How could a small protein hold on to a surface that offered a strand's exposed backbone, greasy side chains and scattered charges, all side by side? Backbone needs hydrogen-bond partners, grease needs cover, and charges need water or a partner of opposite sign. That was the problem posed by this site on a putative glucuronosyltransferase from Klebsiella pneumoniae.

The target sequence, possibly a single domain of the protein, was: MSTPLVSVILPAFNAEMFLRESISSILNQSLKNIELVIINDGSTDSTEDIIKSFSDNRIVYLKNTINLGIIKTLNKGIDNAKGKYIARMDADDISMAK

The starting minibinder, 85 residues long, was: QRYGKWTIFRQKGAGIVLRARQDEDGNLSLERVTASDPEIAELLRELFSEPMTVKEFFERLDAFVDENGLDPDEDLKELIKVYFQ

A model of the two together, with the target as the first chain:
Amino acid sequence: MSTPLVSVILPAFNAEMFLRESISSILNQSLKNIELVIINDGSTDSTEDIIKSFSDNRIVYLKNTINLGIIKTLNKGIDNAKGKYIARMDADDISMAK
Amino acid sequence: QRYGKWTIFRQKGAGIVLRARQDEDGNLSLERVTASDPEIAELLRELFSEPMTVKEFFERLDAFVDENGLDPDEDLKELIKVYFQ
């Protein structure tokens, strides 16, 4: 896929509890012309293994050796994004019971 | 949870930032628009006044961007820092 319409940026840090569902939902949504840029921000749990369990060729996997925080991790994803549009989807502040 | 917020930036865009919420059925509803041209922001709010699929959302956005010739360069990293603070 040489030029996706959208790059979906997915930062992940110690995300083993939700990451499989999040990746699946993004890959299965109605827009197919995407790339999914997943940035593992120095996780110490099963996060990397979960990411590598997917064989979808739209996934672009990036890893930080240590936890660098959300802003730097998002910027790394954006610097590597090839989509005409950049989108972030997160389970974010709303799902943390706000 | 399966739904969350989508923050959408146009790479090399005209300072357009859209925030949309995806509901339980996978449809996007526009919550917020920021654009340097207030006429463009208003048109975008009207364009996305109803929920729609992710596919339709981006197809409409792309058509709008092309039809209005929106292609000025912008430092996307600085915009993201402001938006995510």

Nothing here was measured: every structure and every effect on binding was predicted by computation.

At the start, the binder's first strand paired with the target's strand through the backbones of T7, F9 and the adjoining loop residue Q11. Its second helix rested against target L31, K84 and Y85, while its third faced the target helix bearing L74, I78 and D79. Each mutant was made from the best design so far, the parent, and compared with it.

The first mutant combined Q11->G with F84->L, and the predicted effect was neutral. In the loop, glycine lost glutamine's backbone hydrogen bond to target K84 and its packing against target I86. In the third helix, leucine still met target L74 but no longer target R88. New contacts, including a salt bridge from binder K81 to target D79, may have compensated. The parent stayed.

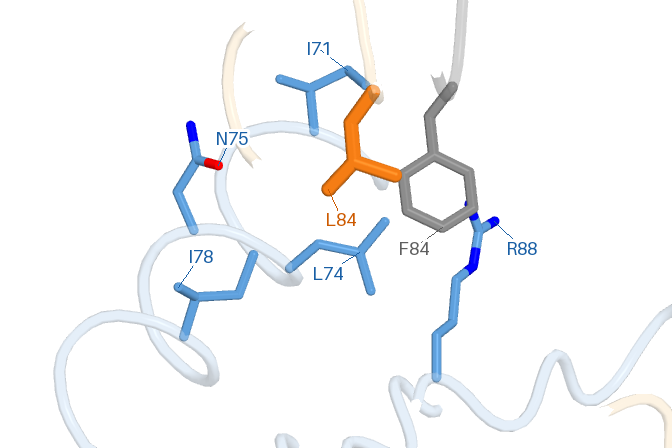
F84->L is shown with the old side chain in gray, the new one in orange, and target I71, L74, N75, I78 and R88 in blue. The close-ups each come from a single predicted structure, whose polar contacts are dashed; the text goes by what most predictions agree on, which may be fewer bonds.

K5->R and R21->L together also had a neutral predicted effect. In the first strand, lysine had only grazed the target, whereas arginine lay against target D90 and paired with its backbone. Position 21, in the second strand, made no lasting contact either way. The added interactions brought no clear benefit, and neither swap was kept.

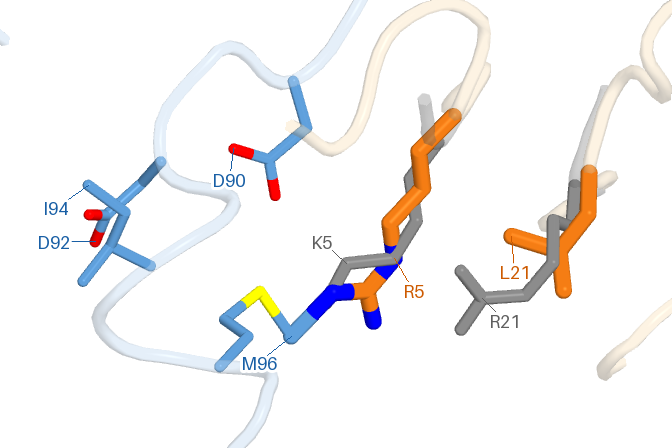
K5->R and R21->L appear with target D90, D92, I94 and M96.

For R2->H with F84->N, the prediction was essentially unchanged. Histidine brushed target D93 from a loop position that had been free. Asparagine traded the ring's packing against target L74 and R88 for a hydrogen bond to that arginine, suggesting that this parent could manage without an aromatic residue at 84.

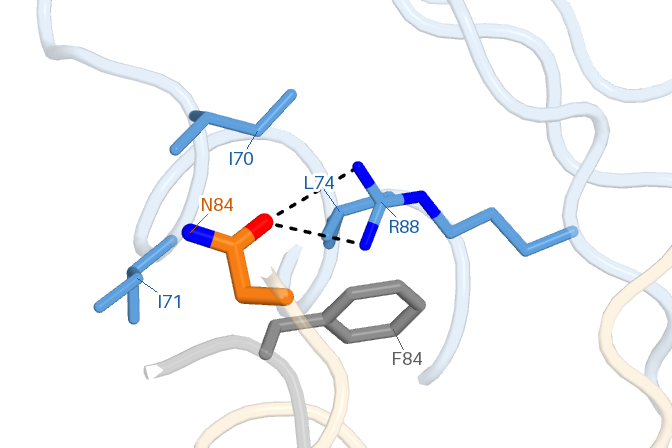
F84->N is drawn with target I70, I71, L74 and R88.

Pairing L76->F with F84->L gave a neutral predicted effect. The bigger loop residue at 76 met target I86 just as leucine had, so its bulk found no new partner. Leucine at 84 again kept target L74 and gave up target R88, while binder W6 came away from target M89.

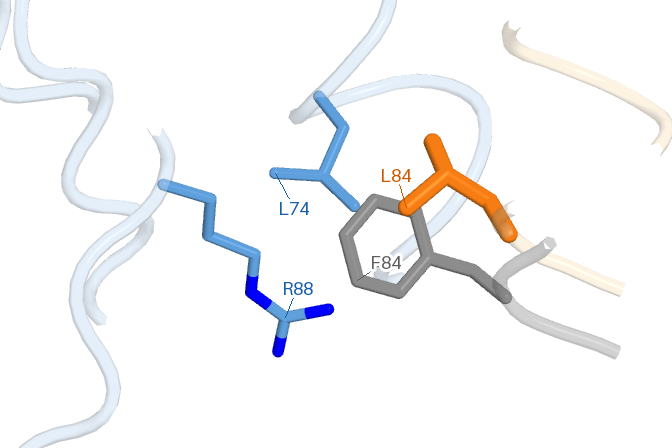
F84->L is shown beside target L74 and R88.

In the second helix came L61->K and D62->E, and the predicted effect was strongly negative. L61 had leaned on target Y85, while D62 had hydrogen-bonded to that tyrosine and formed a salt bridge with target K84. The mutant could not be placed reliably on the target. A charge replacing grease, or an acid made a carbon longer, could each have upset this cluster.

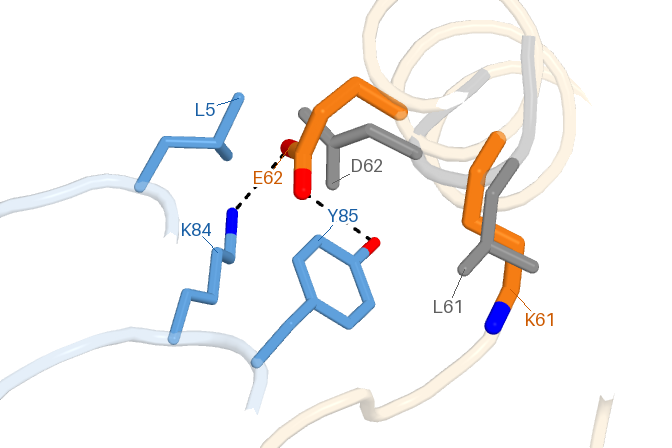
L61->K and D62->E appear with target L5, K84 and Y85.

The loop swaps Q11->L and T53->L made no appreciable difference to the prediction. Leucine at 11 exchanged contacts with target K84 and I86 for packing against target Y85. Position 53, formerly just within reach of target S30, now met target K98. The contacts had rearranged without an overall gain.

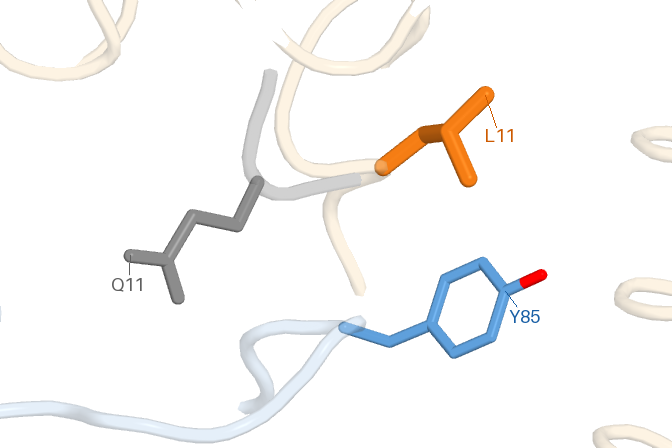
Q11->L is shown near target Y85, with the old binder laid onto the new pose.

With Q11->E and D66->G, the predicted effect was again neutral. Glutamate held none of glutamine's contacts, and glycine removed a salt bridge from the second helix to target K84. Apparently this parent depended on neither, perhaps because binder D62 was still there to partner that lysine.

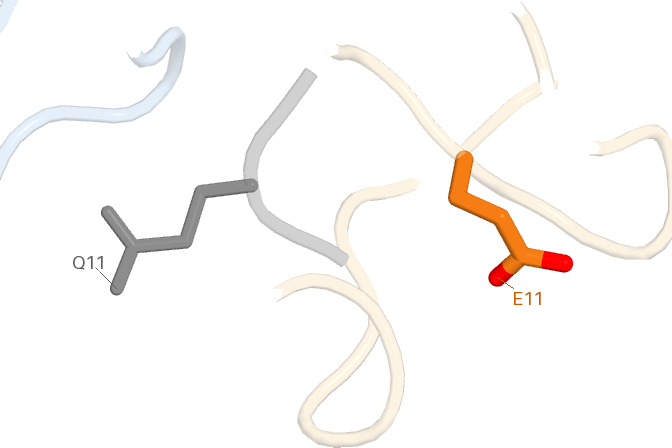
Q11->E is shown with the old binder laid onto the new pose and no target residue near enough to draw.

The next mutant carried F9->A and D66->E, and its predicted effect was positive. Alanine preserved the strand's backbone bond to target I86, and glutamate preserved the salt bridge to target K84. The differences lay elsewhere: binder K77 reached the backbone of target A81 and binder K81 settled against target I78, although packing with target V8, L31 and L74 was reduced. A smaller residue at 9 may have let the third helix reseat, but neither swap was tested alone. This mutant became the parent.

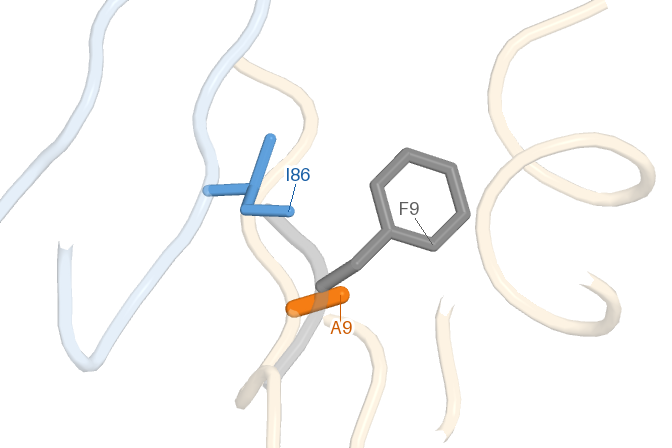
F9->A is drawn beside target I86.

On that background, D62->E with F84->T had a large negative predicted effect. D62 had engaged target L5, K84 and Y85, and in this parent F84 lay across target I78, I86, A87 and R88. No trustworthy bound arrangement emerged for the mutant. Glutamate at 62 had now accompanied that result twice, hinting that the same charge on a longer side chain was a poor substitute.

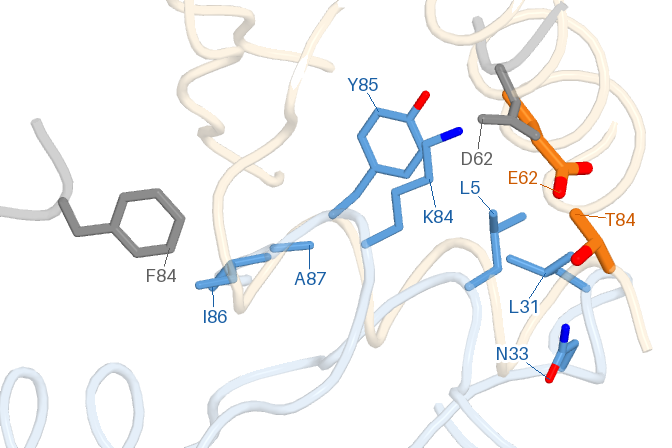
D62->E and F84->T, laid onto the earlier design's pose, appear with target residues including L5, K84, Y85 and I86.

The predicted effect of D62->S with F84->M was also strongly negative. Serine merely skimmed target L5 and Y85, losing the aspartate's hydrogen bond and salt bridge, and binder E66 let go of target K84 too. Methionine retained most of the phenylalanine's contacts, which made position 62 the likelier cause.

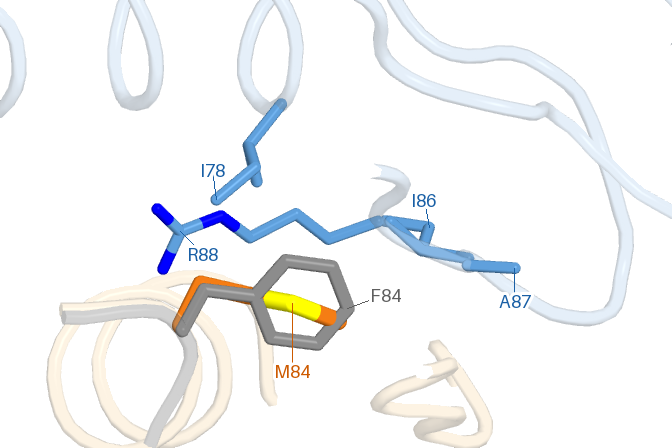
F84->M is shown among target I78, I86, A87 and R88.

Then came T53->S and P72->D, both in loops, with a strongly positive predicted effect. Serine touched target S30 as lightly as threonine had, and position 72 had no steady partner before or after. Elsewhere, binder R10 gained packing against target K84 and binder V54 against target L31, while some packing with target L5, D79 and Y85 disappeared. These contacts did not explain so large a gain; altered loop geometry was one possibility. Both swaps passed into the new parent.

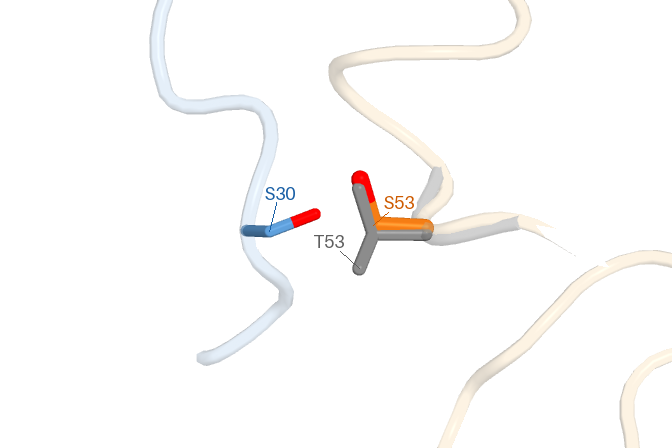
T53->S is drawn near target S30.

T7->I together with K81->E produced a sharply negative predicted effect. Isoleucine maintained the strand's backbone bond to target R88. In the third helix, K81 had lain against target N75 and I78 and formed a salt bridge with target D79, and glutamate did none of this. Repulsion between the acids was a plausible contributor.

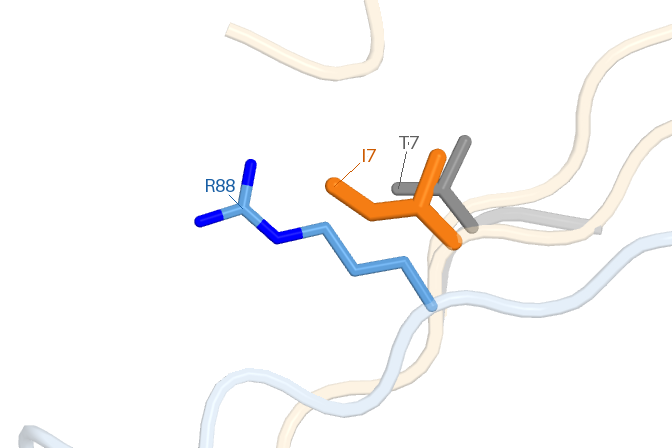
T7->I is shown beside target R88.

When A9->F was combined with K77->P, the predicted effect was heavily negative. The restored phenylalanine kept the strand pairing and pressed against target I78 and I86. Proline lost the lysine's hydrogen bonds to the backbone of target I78, D79 and A81, at the end of a helix where exposed carbonyls suit a positive charge. Proline may also have distorted the binder's third helix, and the returning ring could have shared the blame.

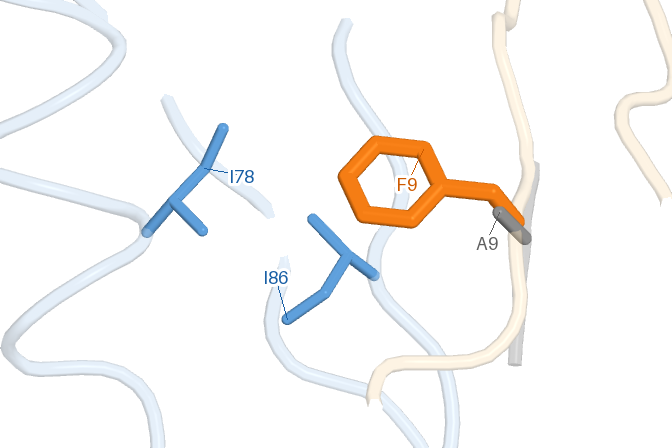
A9->F appears with target I78 and I86.

A large negative predicted effect followed A9->L with F58->N. A9 had paired with the backbone of target I86, while F58, in the second helix, had covered target V6, L31 and Y85. The mutant had no dependable pose to inspect. A small polar amide seemed ill suited to that greasy patch, though extra bulk at 9 may have mattered too.

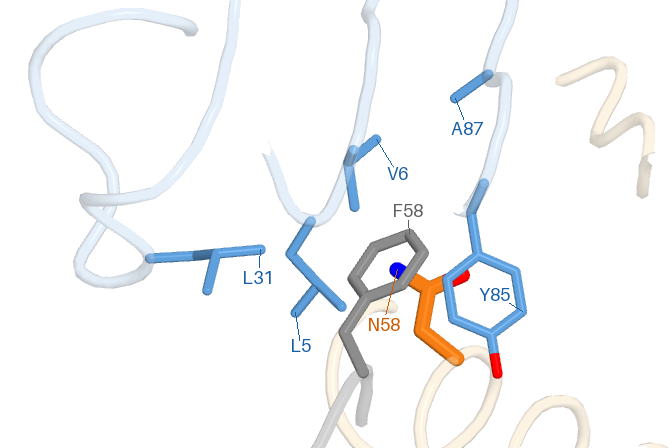
F58->N is drawn with target L5, V6, L31, Y85 and A87.

Near the binder's two ends, Y3->E and Q85->K had a negative predicted effect, though a less severe one. Glutamate lost the tyrosine's faint contact with target D93, possibly through charge repulsion. Lysine gave up glutamine's packing against target I71 and only grazed target R88, another like charge.

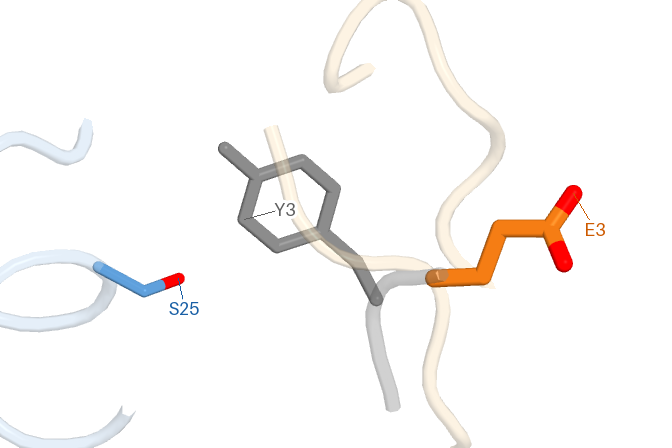
Y3->E is shown near target S25.

For L61->Y with K81->F, the predicted effect was strongly negative. Tyrosine still rested on target Y85, as leucine had, but phenylalanine replaced none of the lysine's contacts with target N75, I78 and D79. Fresh salt bridges from binder R2 to target D90 and D93 were not enough to offset the losses.

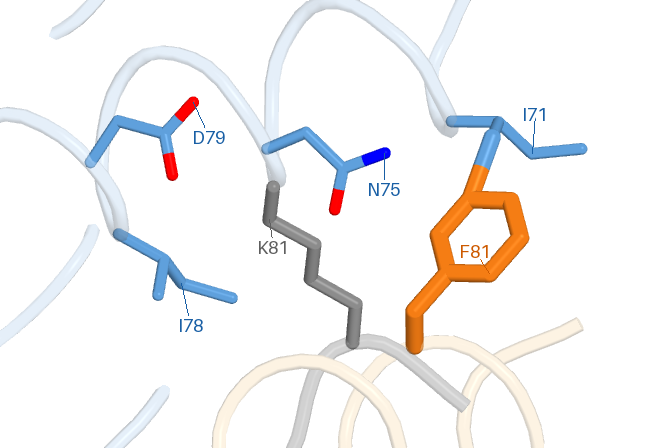
K81->F appears with target I71, N75, I78 and D79.

The mutant bearing K81->A and F84->W likewise showed a large negative predicted effect. Alanine lost the lysine's hold on the target helix. Tryptophan met target L74 and R88 but left target I78, I86 and A87. No charge had been reversed here, so simply losing the lysine may have been costly, although the bulkier ring could also have hurt.

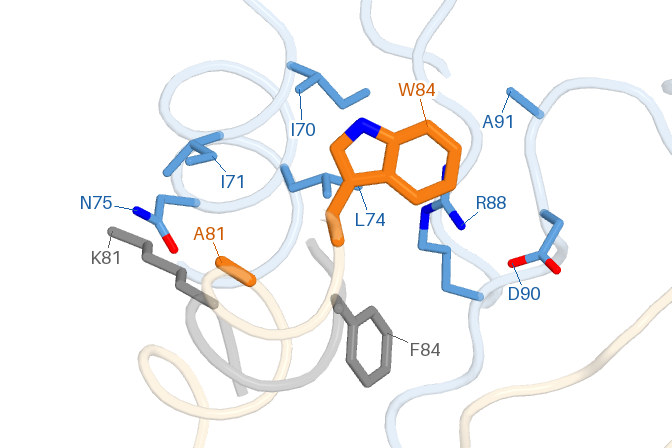
K81->A and F84->W are shown with target residues including I71, L74, N75 and R88, the old binder laid onto the new pose.

T7->R with K81->I came out strongly negative in the prediction. Isoleucine lost the lysine's contacts and scarcely reached target R88, with which position 7 still made a hydrogen bond. The binder shifted, and its A9 lost the backbone pairing with target I86. Neither an acid nor any nonpolar residue tried at 81 had reproduced the lysine's interactions.

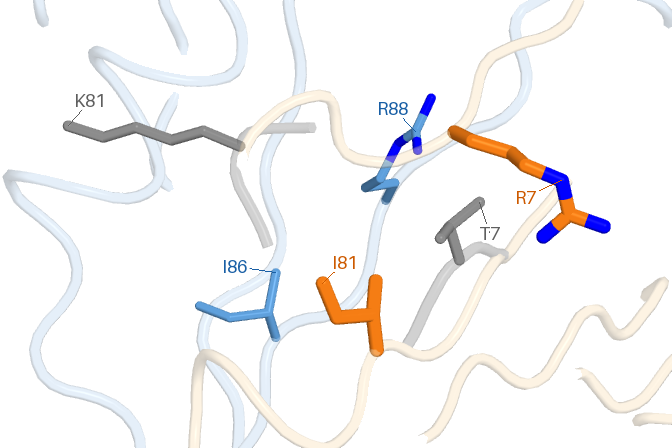
T7->R and K81->I appear with target I86 and R88, the old binder laid onto the new pose.

The best design overall was therefore the parent carrying F9->A, T53->S, D66->E and P72->D. Its interface was modelled with confidence, and relative to the start the predicted effect was strongly positive.

Its sequence was: QRYGKWTIARQKGAGIVLRARQDEDGNLSLERVTASDPEIAELLRELFSEPMSVKEFFERLDAFVEENGLDDDEDLKELIKVYFQ

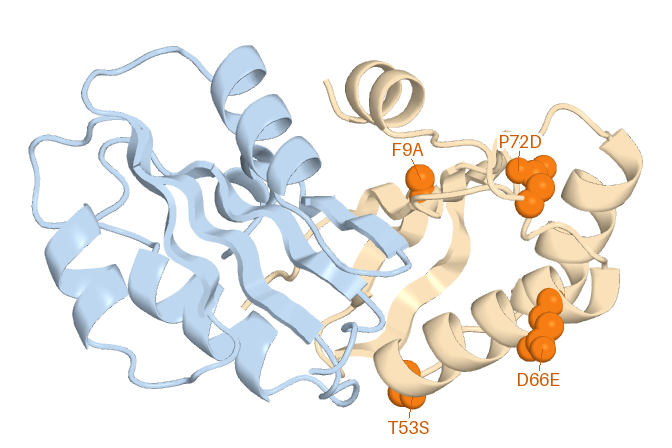
The whole final complex is shown with the target in pale blue, the binder in pale orange, and side chains that differ from the start as orange spheres.

So what did this target want? The predictions favored a binder strand paired along target I86, R88 and D90, with a helix supporting it on either side. Positions 9, 7 and 5 supplied that pairing through their backbones, and alanine sufficed at 9. They also favored serine at 53, glutamate at 66 and aspartate at 72, though every accepted swap arrived with a partner and none earned separate credit.

On the binder's second helix, the predictions favored hydrophobic F58 and L61 around target Y85, with the short acid D62 linking target K84 and Y85. On the third, they favored lysines: K77 for the backbone at the end of the target helix, and K81 to lay its carbon chain against target I78 and its charge against target D79. These preferences too were inferred from paired swaps, with the most consistent evidence at 62 and 81. Binder Q11 and F84 contacted the target broadly in the best design, yet both had tolerated replacement in the starting one.

The changes to avoid, by these predictions, were lengthening or removing the acid at 62, replacing either lysine, and putting polar or charged side chains where the second helix covered the target's grease.